# Editing a nanobody against a DUF2007 domain

The target, a DUF2007 domain-containing protein from Bacteroidota, offers a site where acidic side chains lie among aromatic and aliphatic ones. A binder has to cover the nonpolar surface without leaving nearby charges short of partners.

Target sequence: MSEKQSKWVCIYKTSSRFDAQAAQGNLESSDIPCVMLNKQDSSYMAFGYVELHVPEEYKVIAENLLNNNLHQN

Starting nanobody: QVQLQESGGGLVQAGGSLRLSCAAAGRTSSIYAVGWFRQAPGKEREFVGTMRWSTGRTYYADSVKGRFIISRDNAKNTVYLQMNSLKPEDTAVYYCAAYWIDPRLGEGLSYWGQGTQVTVSS

This is the structural model for those sequences.
């Protein structure tokens, strides 16, 4: 009835922690629900990667925000 | 779990106003955000606006910015969509959805209302 679980989709992937935090900040500043999947191992200085996931109904707006904010002023 | 119920839809003339309600019952203290979406016949569901639960901060689609206002009554666990200066293009079924994030599991949950019809006549 009132519960249909939305599919959450990956819209951004990076190996840079700083880029991931910046992208997450952009989404949160516009109050878009997002989940960060951090695959970096704390035993390594450099590596794994991070994925940002949003509900599929937010995909287009989230991608537009990230593209605009990460690539321009 | 959470149950969402929209209300307040109806027929209104262009230039008029309506206020939609989204009543939340159940476990509401952990909500991350509430979104409003709409779907006109034969079209895909369209984002209208979102509100962060903890702060009340809002973000709107360009097509409704300045005309629609999302608000919340904390005492009633109810989110409102105030729709002003309505146009025939706003005709649609309007849905609210609520979102939770569990950072320990790296996943989110969402629940949807059933929709309320808004019809704007010229």
């Amino acid at each position: 009835m009132s519960e249909k679980q939305s599919k959450w989709v990956c819209i951004y992937k990076t190996s840079s922690r700083f880029d991931a935090q910046a992208a997450q900040g952009n989404l949160e500043s516009s109050d878009i629900p997002c989940v960060m999947l951090n695959k970096q191992d704390s035993s390594y200085m450099a590596f794994g990667y991070v994925e940002l996931h949003v509900p599929e109904e937010y995909k287009v707006i989230a991608e537009n925000l990230l593209n605009n904010n990460l690539h321009q002023n | 779990q959470v149950q969402l119920q929209e209300s307040g839809g109806g027929l209104v003339q262009a230039g008029g106003s309506l206020r939609l309600s989204c009543a939340a019952a159940g476990r509401t203290s952990s909500i991350y955000a509430v979104g409003w979406f709409r779907q006109a016949p034969g079209k895909e569901r369209e984002f209208v606006g979102t509100m962060r639960w903890s702060t009340g901060r809002t973000y709107y689609a360009d097509s409704v910015k300045g005309r629609f206002i999302i608000s919340r009554d904390n005492a009633k666990n109810t989110v409102y969509l105030q729709m002003n200066s309505l146009k025939p293009e706003d005709t649609a079924v309007y849905y609210c959805a609520a979102y939770w994030i569990d950072p320990r599991l790296g996943e989110g949950l969402s629940y949807w209302g059933q929709g309320t019809q808004v019809t704007v006549s010229s």

Every structure and binding outcome here comes from computation, not measurement. Numbering runs sequentially along each chain, not by an antibody scheme. Each variant is compared with the reference, the best design up to that point. Edited residues are always the binder's.

## G108V

Gly108 in CDR3 makes a backbone hydrogen bond to target Trp8. With valine there, binding should weaken, and the starting design stays the reference. No reliable pose emerges, perhaps because a branched side chain crowds this close approach.

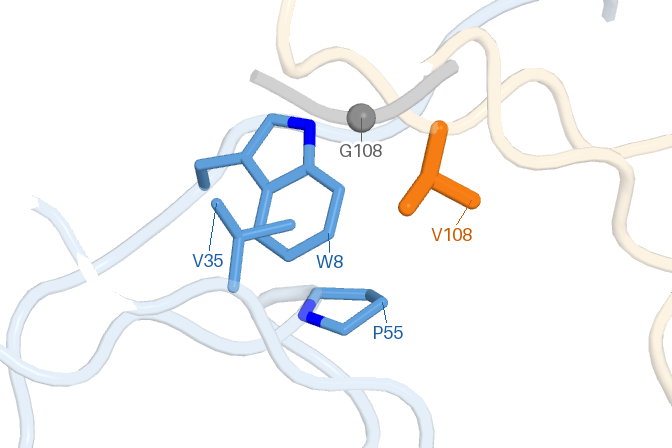
G108V beside target Trp8, Val35 and Pro55, with the old side chain gray, the new one orange and target residues blue. The close-ups each come from a single predicted structure, whose polar contacts are dashed; a bond that most other predictions lack is treated as absent in the text.

## Y32W + L109S

Tyr32 in CDR1 rests on target Pro33, while Leu109 in CDR3 grazes target Gln5 and Trp8. The predicted interface is better, and this variant becomes the reference.

Trp32 covers target Glu28, Asp31, Ile32 and Pro33. Ser109 only brushes Trp8, and binder Arg57 loses its hydrogen bond to the target's Glu28 backbone. The broader indole ring is the likely benefit, though neither edit is tested alone.

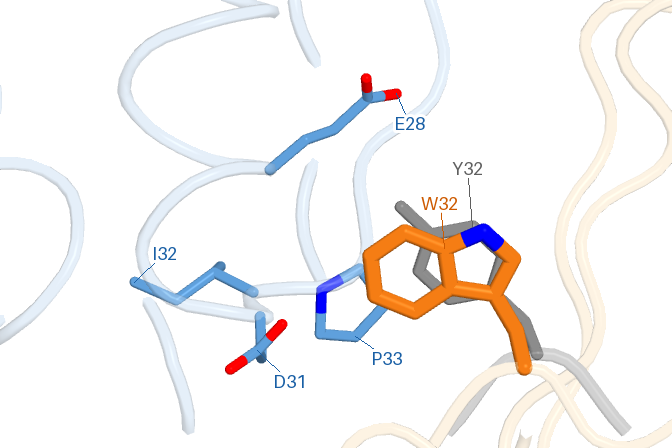
Y32W with target Glu28, Asp31, Ile32 and Pro33.

## Y99N

Tyr99 in CDR3 lies against target Pro33, Pro55, Glu57 and Tyr58 and hydrogen-bonds to Glu57. Asparagine is predicted to reduce binding sharply and is not kept. The complex has no dependable pose; a short amide probably cannot replace both the ring's surface and the hydroxyl's reach.

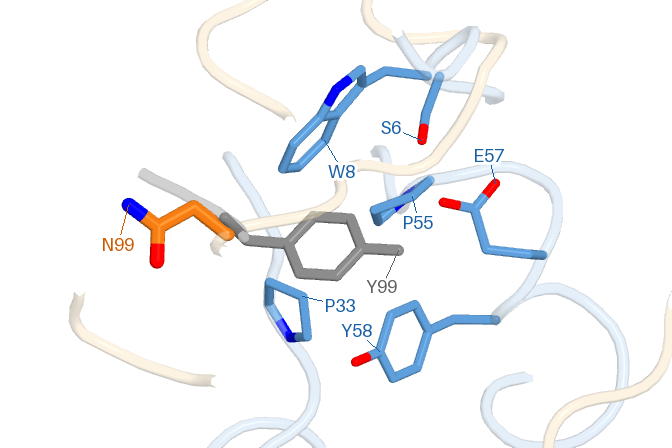
Y99N overlaid on the reference pose, with target Pro33, Pro55, Glu57 and Tyr58.

## T50I + E107Q + G108E

Thr50 in CDR2 contacts target Asp31 and Tyr58, hydrogen-bonding to the former's backbone and to the latter. In CDR3, Glu107 skims target Val35, and Gly108 now just skims Trp8 and Val35.

Predicted affinity falls steeply, and the reference stands. No trustworthy pose results. Losing the threonine hydroxyl and crowding position 108 are both plausible causes.

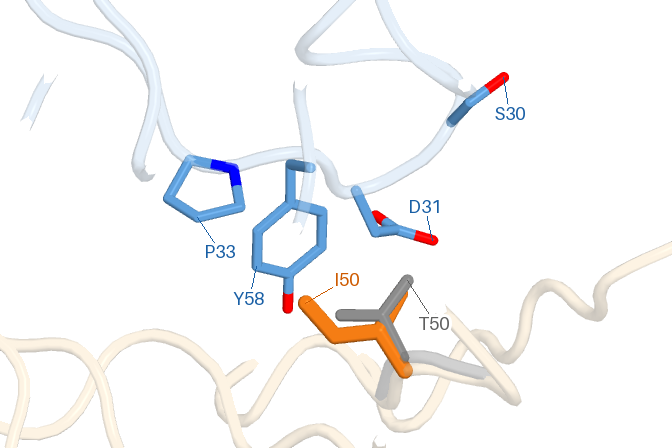
T50I overlaid on the reference pose, with target Ser30, Asp31, Pro33 and Tyr58.

## G108A + Y111M

Gly108 lies lightly against target Trp8 and Val35, and Tyr111, also in CDR3, against Lys4 and Gln5. This pair computes as worse and is dropped.

Ala108 presses on Trp8 and Val35, Met111 grazes Lys4, and binder Tyr99 gains contact with Trp8. However, binder Thr50 loses its bond to the Asp31 backbone and binder Tyr59 leaves target Leu65. Closer CDR3 packing may come at the expense of CDR2.

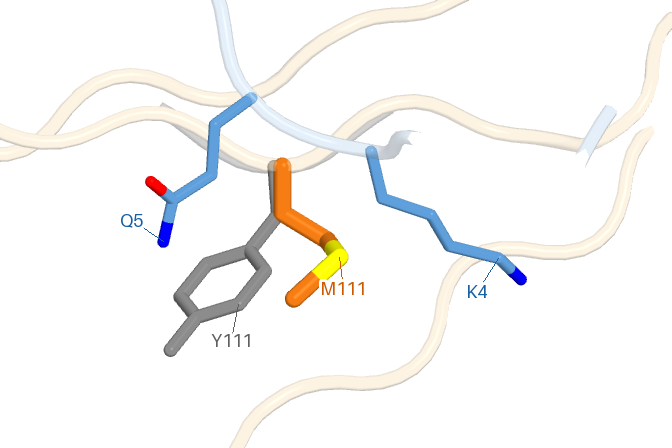
Y111M with target Lys4 and Gln5.

## I101F + S110A + Y111Q

In CDR3, Ile101 sits on target Pro33 and Val35, Ser110 hydrogen-bonds to both backbone and side chain of target Ser6, and Tyr111 brushes Lys4 and Gln5. Engagement will likely be severely impaired, so the reference is unchanged.

No pose is convincing. Phenylalanine may overfill its space and alanine lacks serine's hydroxyl, but the effects cannot be separated.

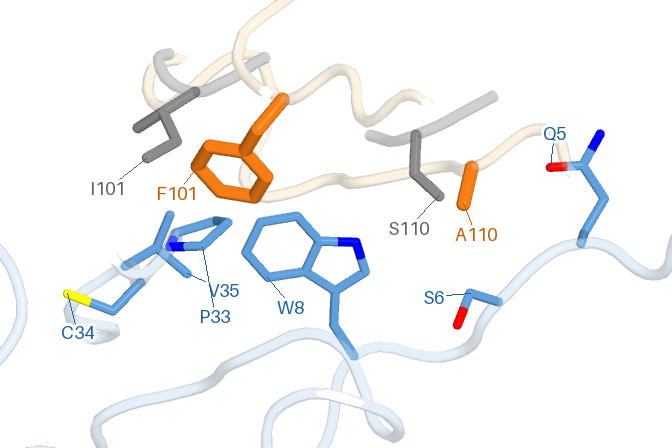
I101F and S110A near target Ser6, Trp8, Pro33 and Val35.

## G106I + E107N

Gly106 in CDR3 skirts target Val35, Met36 and Leu37, and Glu107 skirts Val35. With these edits binding should weaken, and they are set aside.

Ile106 gains a hydrophobic contact with Leu37 and Asn107 stays marginal, while binder Tyr59 again loses target Leu65. The loop may need glycine's flexibility more than the extra contact.

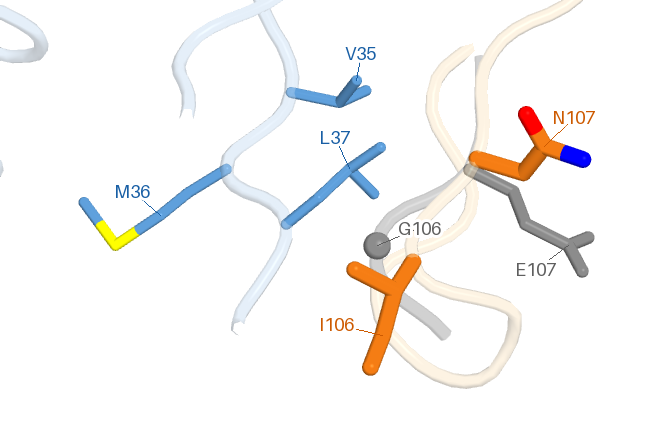
G106I and E107N with target Val35, Met36 and Leu37.

## W100E + D102N + R104S

Of these CDR3 residues, Trp100 grazes target Trp8, while Asp102 and Arg104 make no lasting target contact. The modelled interface is better, making this the new reference.

The replacements engage the target no more than before, though binder Arg57 regains its bond to the Glu28 backbone. Direct contacts at the edited positions do not explain the gain; loop shape may contribute.

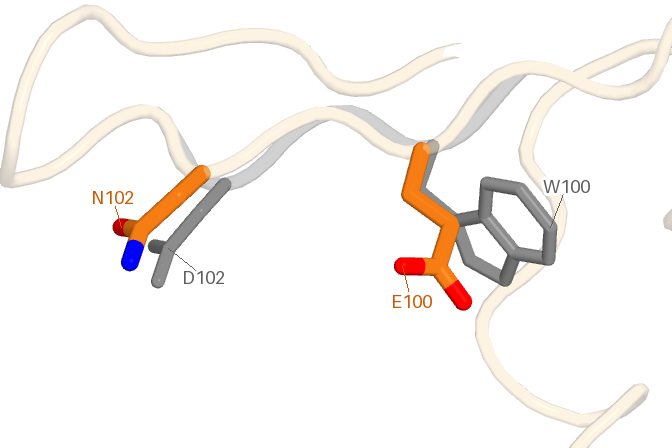
W100E and D102N, with no target residue near enough to draw.

## R57S

Arg57 in CDR2 lies against target Asp31, forms a salt bridge with it and hydrogen-bonds to the Glu28 backbone. Serine is predicted to enhance binding and is carried forward.

Ser57 hydrogen-bonds to Asp31, and the backbone of binder Thr58 now does too. Binder Arg52 already pairs with that carboxylate, so a small donor that lets the backbone approach may be worth more than a second arginine.

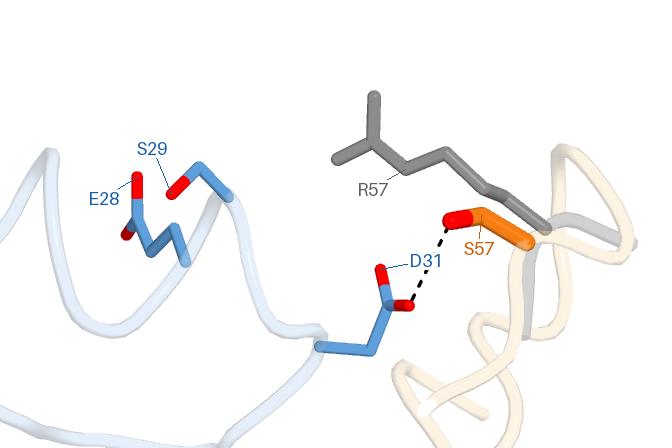
R57S with target Glu28, Ser29 and Asp31.

## Y59Q + G108S

Tyr59 in CDR2 spans target Ser30, Ile61 and Leu65, and Gly108 lightly touches Trp8 and Val35. Computed affinity drops a long way, and the reference holds.

Gln59 contacts Ser30 and Asp31 but leaves Ile61 and Leu65. Ser108 meets Trp8, and binder Ala33 meets target Pro33. Uncovering the hydrophobic helix patch is a likely cost, though the glycine edit may share the blame.

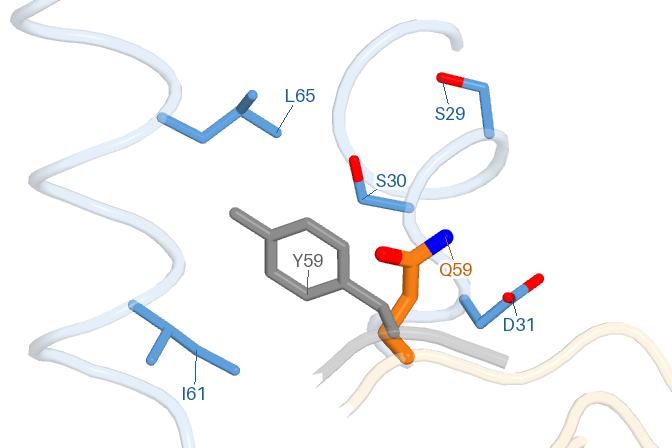
Y59Q with target Ser30, Asp31, Ile61 and Leu65.

## S109R

Ser109 makes only glancing contact with target Trp8. The prediction for arginine is about equivalent, so serine stays. Arg109 merely brushes target Gln5 and Trp8, suggesting a peripheral position that tolerates different sizes and charges.

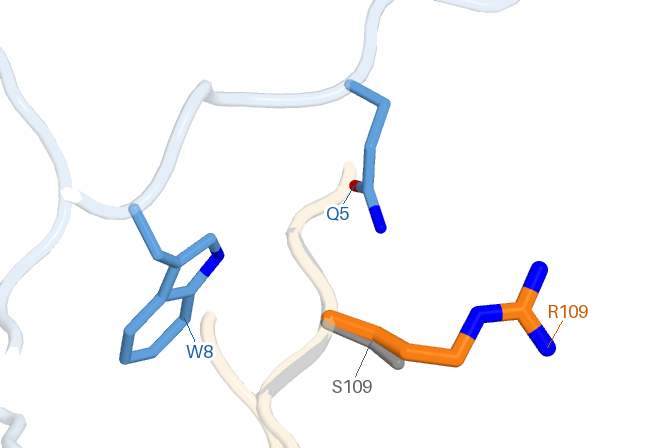
S109R with target Gln5 and Trp8.

## R52Y

Arg52 in CDR2 lies against target Asp31, forms a salt bridge with it and hydrogen-bonds to the Glu28 backbone. With tyrosine, engagement will likely be badly impaired, and the edit is discarded.

Tyr52 contacts target Glu28, Asp31 and Ile32 and bonds to the Ile32 backbone, while binder Ala33 gains Pro33. But the salt bridge is gone, and binder Trp32 loses those same three target residues. The ring seems to displace a useful neighbor while leaving Asp31 without a countercharge.

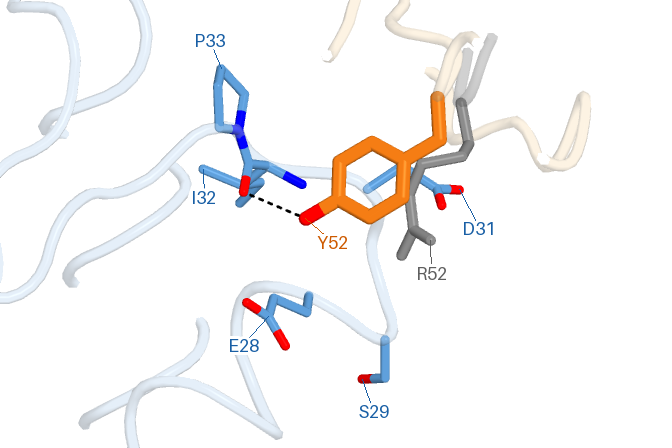
R52Y with target Glu28, Asp31, Ile32 and Pro33.

## R52F + S57N + S110Y

Arg52 and Ser57 both hold target Asp31, and Ser110 hydrogen-bonds to target Ser6. Binding should weaken greatly, leaving the reference in place. No credible pose appears, possibly because polar anchors on both sides of the site change at once.

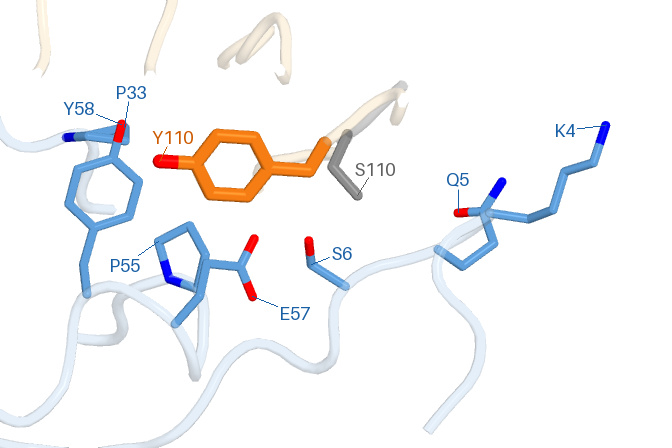
S110Y overlaid on the reference pose, with target Lys4, Gln5, Ser6 and Glu57.

## W32Y + S57R + E100I

Trp32 covers target Glu28, Asp31, Ile32 and Pro33, Ser57 bonds to Asp31, and Glu100 grazes Trp8. The predicted interface is far worse, and the variant is not adopted.

Tyr32 reaches only Pro33, and Ile100 makes no steady contact. Arg57 recovers its salt bridge and Glu28 bond, but binder Thr58 loses its bond to Asp31. This fits the earlier gains at positions 32 and 57, without isolating either.

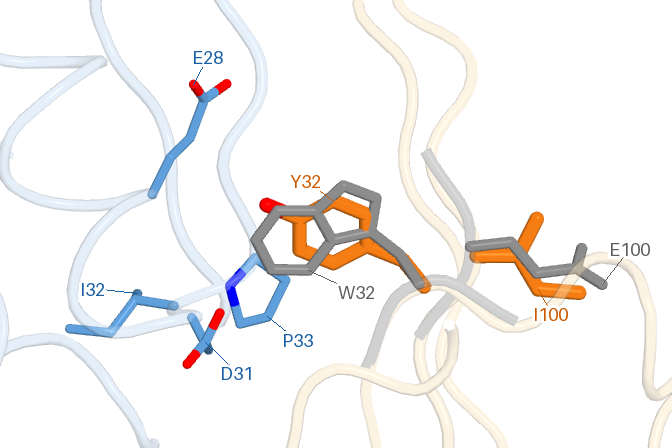
W32Y and E100I, with target Glu28, Asp31, Ile32 and Pro33.

## T50Y + I101V

Thr50 hydrogen-bonds to target Tyr58 and the Asp31 backbone, and Ile101 rests on target Pro33 and Val35. The pair is predicted to reduce binding heavily and is not retained.

The pose is uncertain. Tyrosine probably cannot put its hydroxyl where threonine does, and valine may cover less surface.

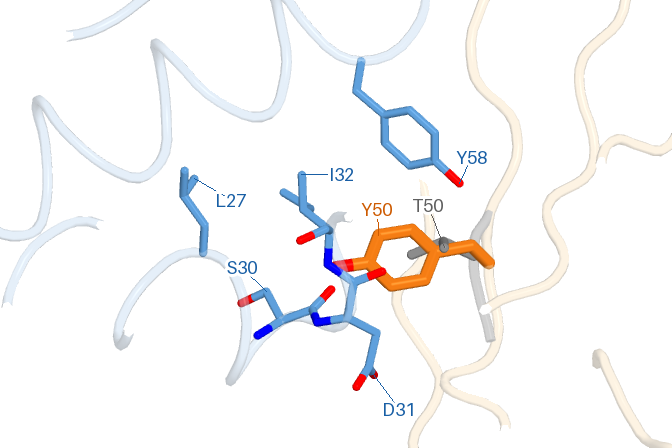
T50Y overlaid on the reference pose, with target Ser30, Asp31, Ile32 and Tyr58.

## Y99K

Tyr99 contacts target Trp8, Pro33, Pro55, Glu57 and Tyr58 and hydrogen-bonds to Glu57. Expected affinity plunges with lysine, so tyrosine remains. No reliable pose forms. Lysine could in principle pair with Glu57 but, like asparagine, lacks the ring this pocket appears to need.

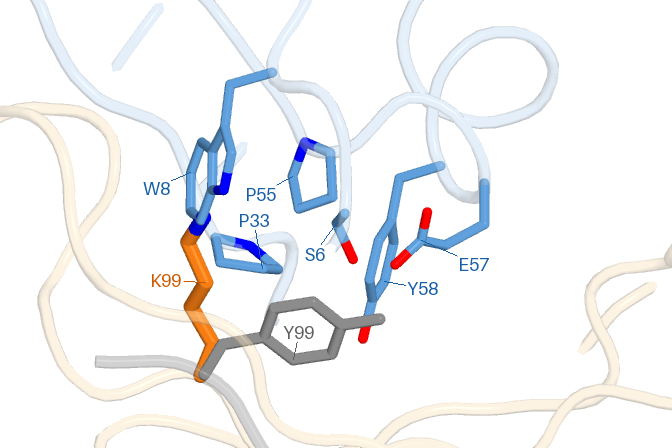
Y99K overlaid on the reference pose, with target Trp8, Pro33, Pro55, Glu57 and Tyr58.

## What this target wants

The best design carries Y32W + R57S + W100E + D102N + R104S + L109S. It has a confidently modelled interface and is predicted to bind far better than the start.

Final nanobody: QVQLQESGGGLVQAGGSLRLSCAAAGRTSSIWAVGWFRQAPGKEREFVGTMRWSTGSTYYADSVKGRFIISRDNAKNTVYLQMNSLKPEDTAVYYCAAYEINPSLGEGSSYWGQGTQVTVSS

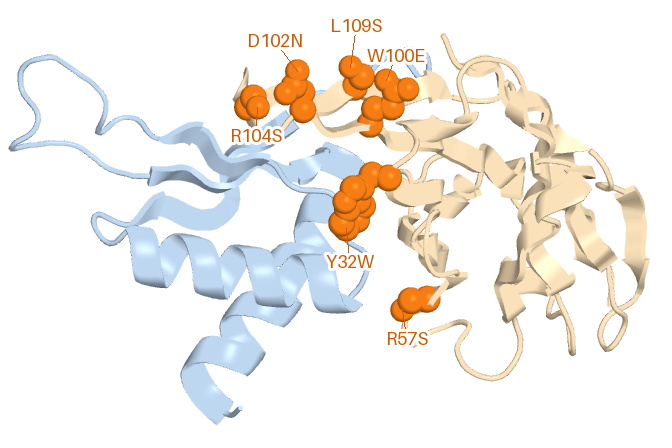
The final complex, target pale blue and binder pale orange, with side chains that differ from the start as orange spheres.

Around target Asp31, the predictions favor a positive charge at binder position 52 and small hydroxyl side chains at 50 and 57. They favor aromatic cover nearby: Trp32 over target Glu28 and Asp31 to Pro33, Tyr59 on Ile61 and Leu65, and Tyr99 between the prolines, Trp8, Glu57 and Tyr58.

Binder Ile101 offers an aliphatic contact to target Pro33 and Val35, and Ser110 a small polar partner for Ser6. Their support, like that for positions 32, 50 and 59, comes from combined edits. Framework Phe37, Phe47 and Trp112 also contact the target but go untested.

The predictions tolerate change at 109. They disfavor replacing Tyr99 with a nonaromatic polar residue, putting a ring at 52, or adding side chains at Gly108 and perhaps Gly106. Above all, they disfavor new contacts that cost established ones elsewhere.